Biochemist: The target is a DUF7673 domain-containing protein, with this sequence: MTKNEESLGKLFGAQLVKSLIDIQATKVLRRLVPAALCHTETGGVVGRLLLGLEDGEAHPFNLNDLRRLDPILQDECLLVIALDGTAMLKVRQRIERDDNGRVVWALLNSMWAPKQPNA

The starting antibody Fv, numbered sequentially along each chain, is: VH: EVQLVQSGAEVKKPGASVKVSCKASGYTFTDYFMHWVRQAPGQGLEWIGYILPKYGEATYRRKFQGRVTMTADTSTSTVYMELSSLRSEDTAVYYCARPGSEDDYASLAYWGQGTLVTVSS VL: DVQVTQSPSSLSASVGDRVTITCRSSQSDRLSQLLRSISWYLHKPGKAPQLLIYENYYRASGVPDRFSGSGSGTDFTLTISSLQPEDFATYYCQQSQLLSVTFGQGTKVEIK

Modelled complex:
């Protein structure tokens, strides 16, 4: 018997595992938010990803943009995508619970949300 | 002030069981994982497992699976660790420990005073 | 089981010395590296362990600036920039990821 073959089923059924996923998602976001707050191409990719995780219809994300990230940041983005799928809190809720989080969320929208067309 | 106060020293014979308590105060008991870590004489720290008291669910290091049970009593803010089928190599100081924040499940900032469990034939 | 190996097992040093202790994880796959978090502890006989570093790099509350954590992937380092008399102790790294927690075997720092 191997540990890996039995662990997958336990991960989806236990409240403990869901709590661990939420903790990990918060840790990843604390690393990603500073990157998203930089006025750079990289910051734009991370910022649009975070907005898209909250509301994909309002903020569609181009998956090809992940290719523009360095390997470490790309891995962090892939991790938050994986964790968000089973997390109890959405990205906005999680960011807004941290110190100054409402300001951070407003800033992310100001920097990276699509502009309304005037034409 | 966060405090973790453990039950007193125990002397047991091989084959017996021991149940160590850890009473928490100074924080919201149900919001934090509680770990158990031991140190045998002349040895390093050894992680045993953790429990999330909110749900009463625990995970144990594989070597202890089947011999250890962790429970939480939210009415008294107390966690228990029971280790059965004791052997002489289970002689150790047993610590309960809590992470520094809700956002960290394993970086153990707060420790109980330790409970010496002696298993002698 | 995941193994975490510290190096060296012991060392002798004088007050004022720069000391480095390394911690290596046996798991090198990509997911393990992303989920891994390293903590460092100081432990003196008769006392409970004291958290020094969490999440690879951050000093715990009240921990002096001479302690720092660094590293990535499978290799992590605790550095004490200028050893003080109170720093003679045994140091442990701790690896955590989703379900598992593992301590290294410890590094005893002794006075030369």

Structural biologist: All structures and outcomes here are computed predictions, not measurements.

Biochemist: With H: and L: marking the antibody's heavy and light chains, how would binding shift with H:F33S and L:L34R?

Structural biologist: It would likely weaken greatly. In the template, our best design so far, H:F33 rests against target L16 and L20, and L:L34 against target D75 and L79. The candidate has no reliable pose, but both substitutions plausibly sacrifice hydrophobic contact.

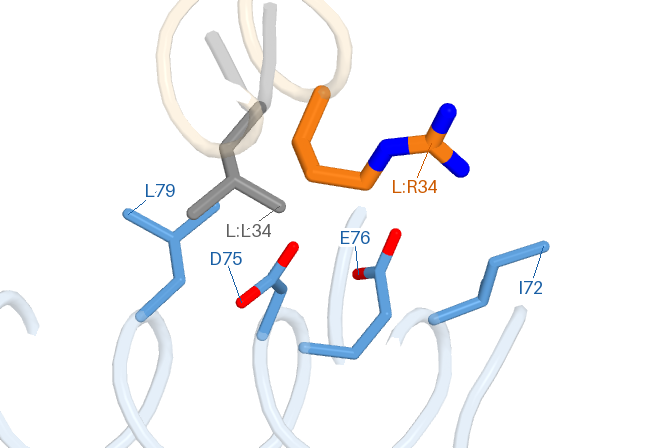
L:L34R is shown with target I72, D75, E76 and L79, the old side chain in gray, the new in orange and the target in blue. Each close-up shows one of several predicted models, with close polar atoms joined by dashes; some don't hold up in repeat predictions, and the text doesn't count them.

Biochemist: True or false: the candidate with H:L52F, L:R30T and L:L34K binds less tightly than the template.

Structural biologist: True, it is predicted to bind far less tightly. H:L52 grazes target L16 and S19, and L:R30 forms a salt bridge with target D75. The new contacts are uncertain, but threonine cannot keep that bridge, and lysine may suit target L79 poorly.

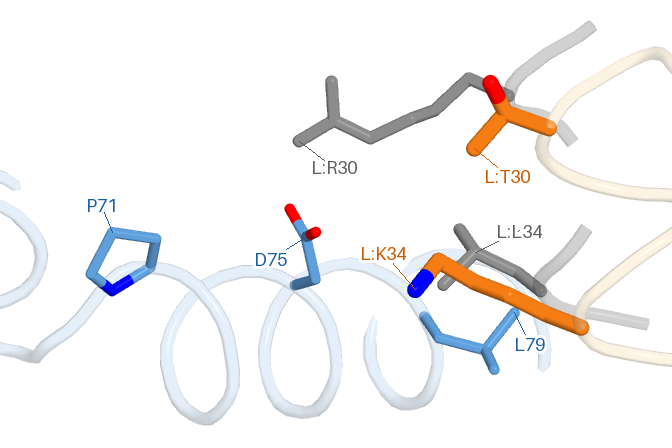
L:L34K and L:R30T are shown with target P71, D75 and L79.

Biochemist: Assess whether H:Y105R with L:E55F damages binding.

Structural biologist: It does; predicted binding suffers badly. H:Y105 lies against target L20 and I23, and L:E55 against target K27. No dependable pose emerges, though a charge facing hydrophobic residues and a ring replacing an acid near lysine both look unfavorable.

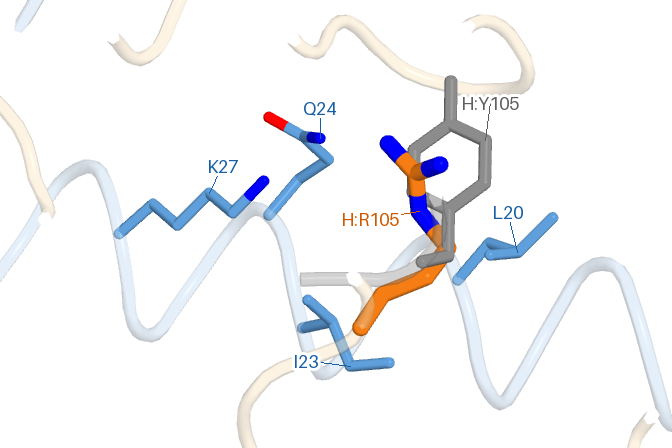
H:Y105R is shown with target L20, I23, Q24 and K27.

Biochemist: After H:Y50F and L:L34I, does the antibody attach better?

Structural biologist: No, it is predicted to attach about as before, so the template stays. H:F50 keeps tyrosine's contact with target L16 and adds L20. L:I34 holds target L79 but leaves D75, and neighboring L:L35 loses L79. These conservative substitutions may trade gains for losses.

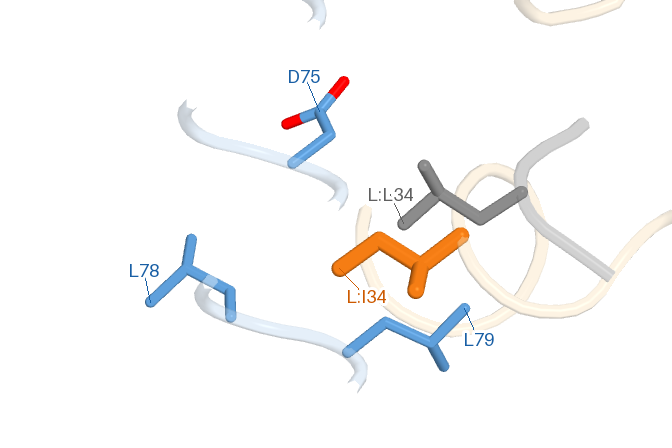
L:L34I is shown with target D75, L78 and L79.

Biochemist: How would binding shift with H:M34Y, H:L52N and L:Q97E?

Structural biologist: It would likely weaken. H:M34 and L:Q97 have no steady target contact, and H:L52 only brushes target L16 and S19. With the candidate's placement uncertain, contacts don't explain the decline.

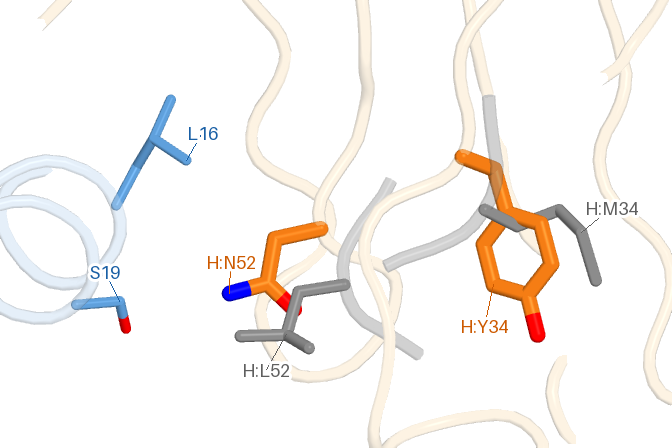
H:L52N and H:M34Y are shown with target L16 and S19.

Biochemist: True or false: H:L52S with H:D103W loosens binding.

Structural biologist: True, modelled binding is weaker. Beyond shortening H:L52, this removes the CDR-H3 charge that pairs with target R30. That may be the cost, but there is no trustworthy pose, and neither substitution appears alone.

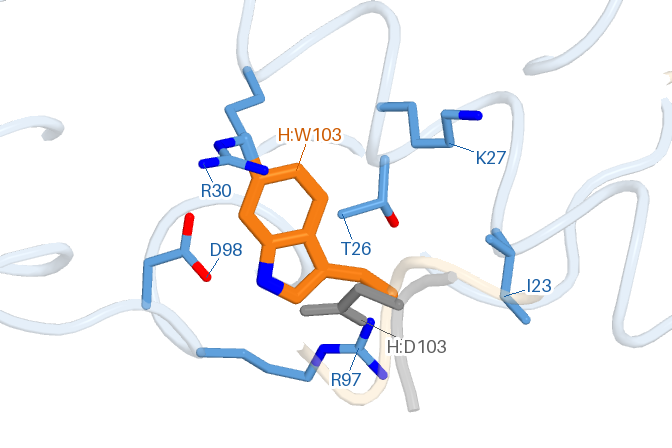
H:D103W is shown with target I23, T26, K27, R30, R97 and D98.

Biochemist: Assess whether H:T28S with L:L31F damages binding.

Structural biologist: It doesn't; predicted binding improves, and this becomes the template. L:L31 in CDR-L1 has no steady partner, whereas phenylalanine reaches target D75 and L79. Neither H:T28 nor H:S28 engages the target, so the ring's reach is a plausible explanation, though the substitutions come together.

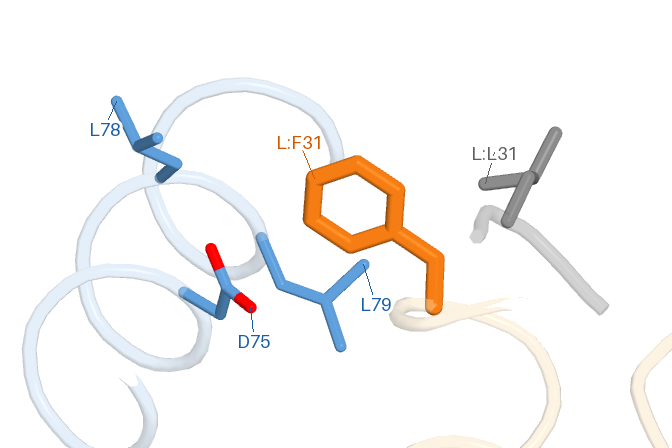
L:L31F is shown with target D75, L78 and L79.

Biochemist: Does it attach better after H:S28T and L:Y57T?

Structural biologist: No, predicted attachment is about the same, and the template stays. Neither position holds the target before or after. Elsewhere, H:E57 gains a hydrogen bond to the backbone of target A14, without evident benefit.

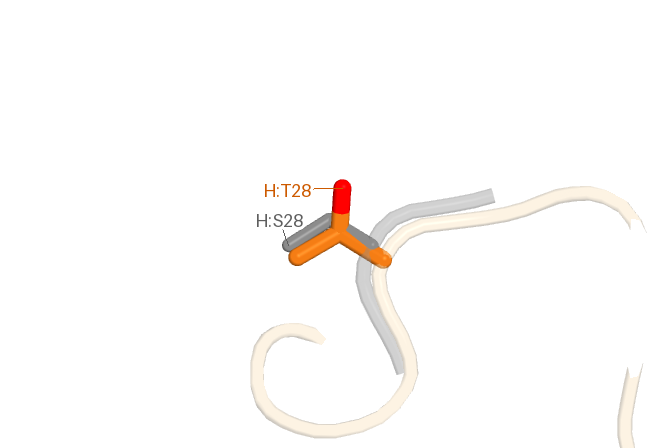
H:S28T is shown, with no target residue close enough to draw.

Biochemist: How would binding shift with L:Y57T, L:Y58K and L:Q97L?

Structural biologist: It would probably strengthen, and all three enter the template. These CDR-L2 and CDR-L3 positions lack steady target contacts in either form, and L:E55 loses a salt bridge with target K27. The contacts don't account for this gain.

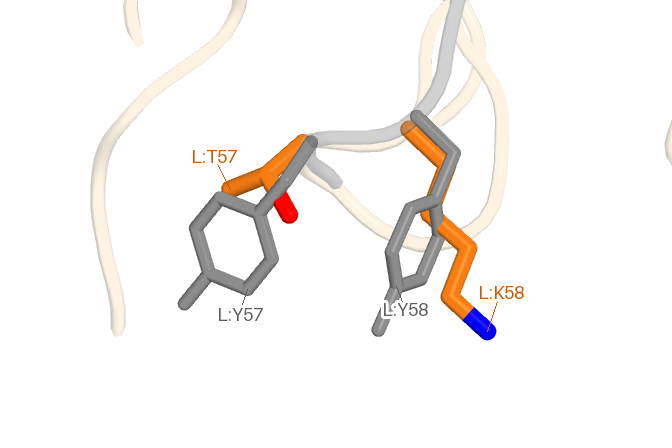
L:Y57T and L:Y58K are shown, with no target residue close enough to draw.

Biochemist: True or false: the H:Y55T and H:D104V candidate binds less tightly than this template.

Structural biologist: True, far less tightly by prediction. H:Y55 leans on target Q15, while H:D104 skims target I23 and K27. The new arrangement is unresolved; losing the ring's surface or the acid near lysine could each matter.

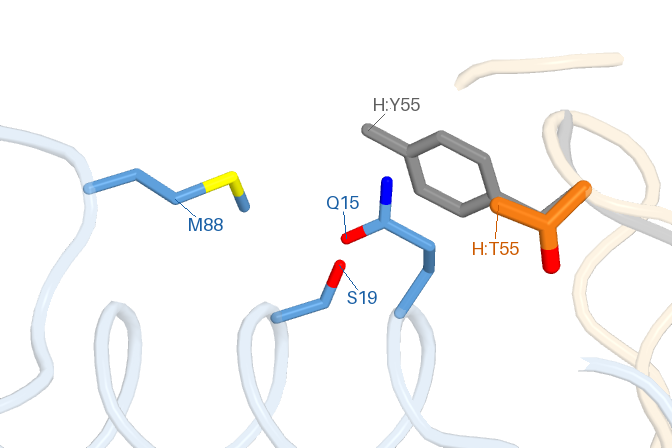
H:Y55T, laid onto the template's pose, is shown with target Q15, S19 and M88.

Biochemist: Assess whether H:E57W, L:L34E and L:L35H damage binding.

Structural biologist: They do; computed binding suffers severely. H:E57 hydrogen-bonds to the backbone of target A14, Q15 and L16, and both leucines touch target L79. No pose is convincing, but tryptophan cannot mimic a carboxylate, and L:E34 might be repelled by target D75 and E76.

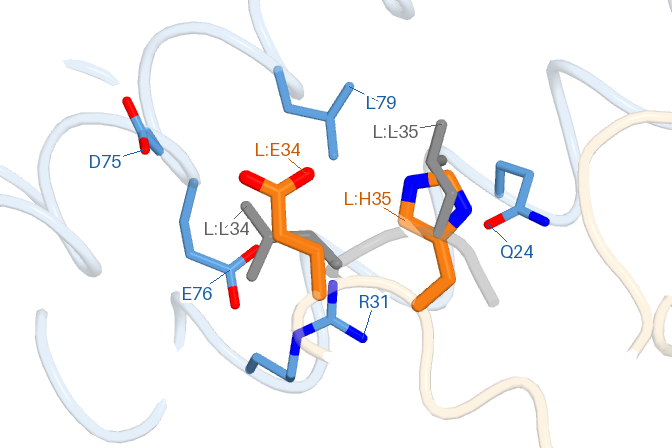
L:L34E and L:L35H, laid onto the template's pose, are shown with target Q24, R31, D75, E76 and L79.

Biochemist: Does it attach better with L:R30K, L:L34R and L:L35Q?

Structural biologist: No, it is expected to attach far less well. The template pairs L:R30 with target D75 and covers target L79 with both leucines. Nearby acids might seem to invite arginine, but covering L79 may matter more. That remains an inference without a reliable pose.

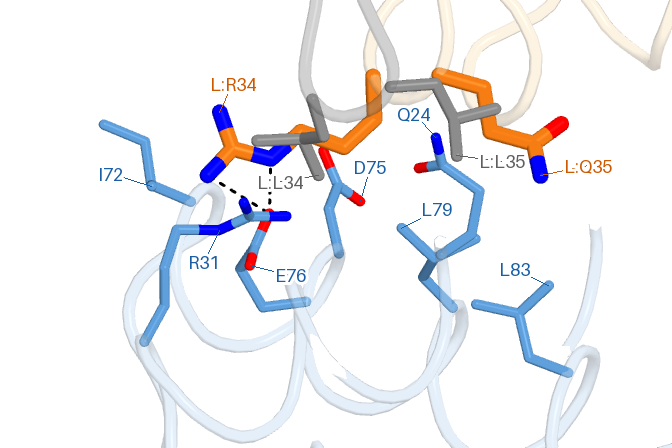
L:L34R and L:L35Q are shown with target Q24, R31, I72, D75, E76, L79 and L83.

Biochemist: How would binding shift with L:S32L and L:R36S?

Structural biologist: It would probably strengthen, making this the template. Neither CDR-L1 position has a steady target contact before or after. Elsewhere, H:L52 settles against target L16 and H:D104 gains a salt bridge with target K27, while L:F31 loses target L79. The benefit may therefore be indirect.

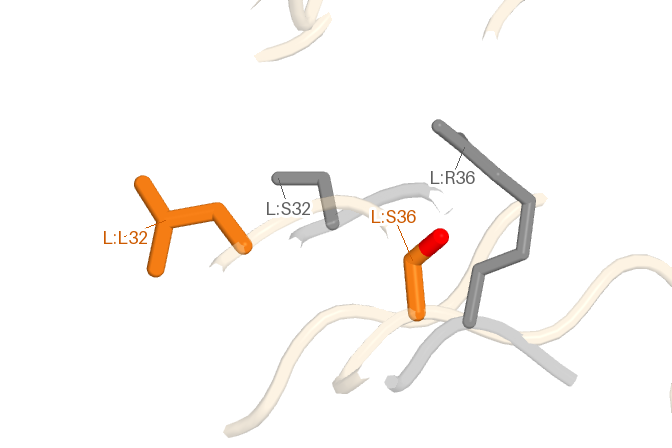
L:S32L and L:R36S are shown, with no target residue close enough to draw.

Biochemist: True or false: H:Y55E with L:L98I loosens binding.

Structural biologist: True, predicted binding is much weaker. H:E55 still meets target Q15, but H:E57 loses its hydrogen bond to that residue's backbone. L:I98 keeps target L20 and loses Q24, although L:F31 regains target L79. An extra acid near H:E57, or isoleucine's different branching, may disturb the fit.

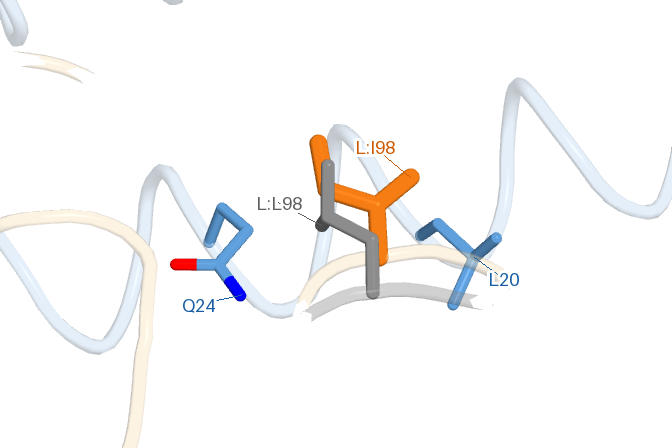
L:L98I is shown with target L20 and Q24.

Biochemist: Assess whether H:L52I, H:D104T and L:L99I damage binding.

Structural biologist: They do; modelled binding falls sharply. H:I52 retains target L16, but H:T104 gives up the salt bridge with target K27, and L:I99 loses target F12. Contacts also slip between H:F33 and target L16, and between L:L98 and target Q24. Target K27 finds new partners in H:D103 and L:E55, apparently without compensating.

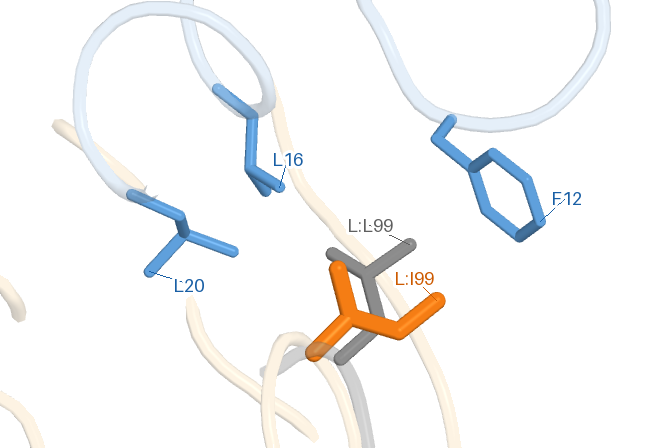
L:L99I is shown with target F12, L16 and L20.

Biochemist: Does it attach better after H:F33V, L:F31H and L:L99Y?

Structural biologist: No, it is predicted to attach far less well. H:F33 covers target L16, L20 and I23; L:F31 meets target D75 and L78; and L:L99 nestles against target F12, L16 and L20. The candidate cannot be placed confidently, but valine may be too small, histidine too polar or tyrosine too bulky.

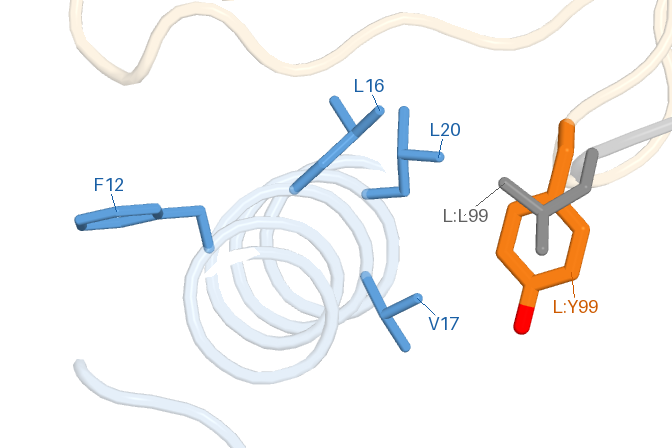
L:L99Y is shown with target F12, L16, V17 and L20.

Biochemist: Which candidate ranks highest overall?

Structural biologist: The one carrying H:T28S, L:L31F, L:S32L, L:R36S, L:Y57T, L:Y58K and L:Q97L. Its predicted binding is far better than the starting design's, with moderate confidence in the interface. Its sequence is: VH: EVQLVQSGAEVKKPGASVKVSCKASGYSFTDYFMHWVRQAPGQGLEWIGYILPKYGEATYRRKFQGRVTMTADTSTSTVYMELSSLRSEDTAVYYCARPGSEDDYASLAYWGQGTLVTVSS VL: DVQVTQSPSSLSASVGDRVTITCRSSQSDRFLQLLSSISWYLHKPGKAPQLLIYENTKRASGVPDRFSGSGSGTDFTLTISSLQPEDFATYYCQQSLLLSVTFGQGTKVEIK

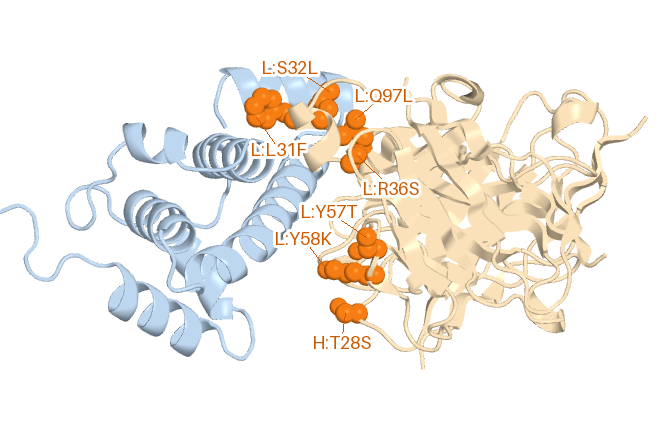
The whole final complex shows the target in pale blue, the binder in pale orange and side chains differing from the start as orange spheres.

Biochemist: What does this target want from a binder?

Structural biologist: The predictions favor hydrophobic cover over two helical patches. Around target F12, L16, L20 and I23, that means aromatics at H:F33, H:Y50 and H:Y105, with leucines at H:L52, L:L98 and L:L99. Around target L78 and L79, it means the ring of L:F31 and the aliphatic L:L34 and L:L35.

At the edges, they favor complementary charges: H:D103 for target R30 and R97, H:D104 for target K27, and L:R30 for target D75. H:E57 supplies hydrogen bonds to the backbone of target Q15 and L16, with the ring of H:Y55 alongside.

They disfavor candidates that put a charge at L:L34, shrink the contacting aromatics or remove those salt bridges. Even isoleucine for leucine needs care: it appears tolerated at L:L34, but accompanies large predicted losses at L:L98 and L:L99. Because the substitutions come in groups, each preference remains an inference.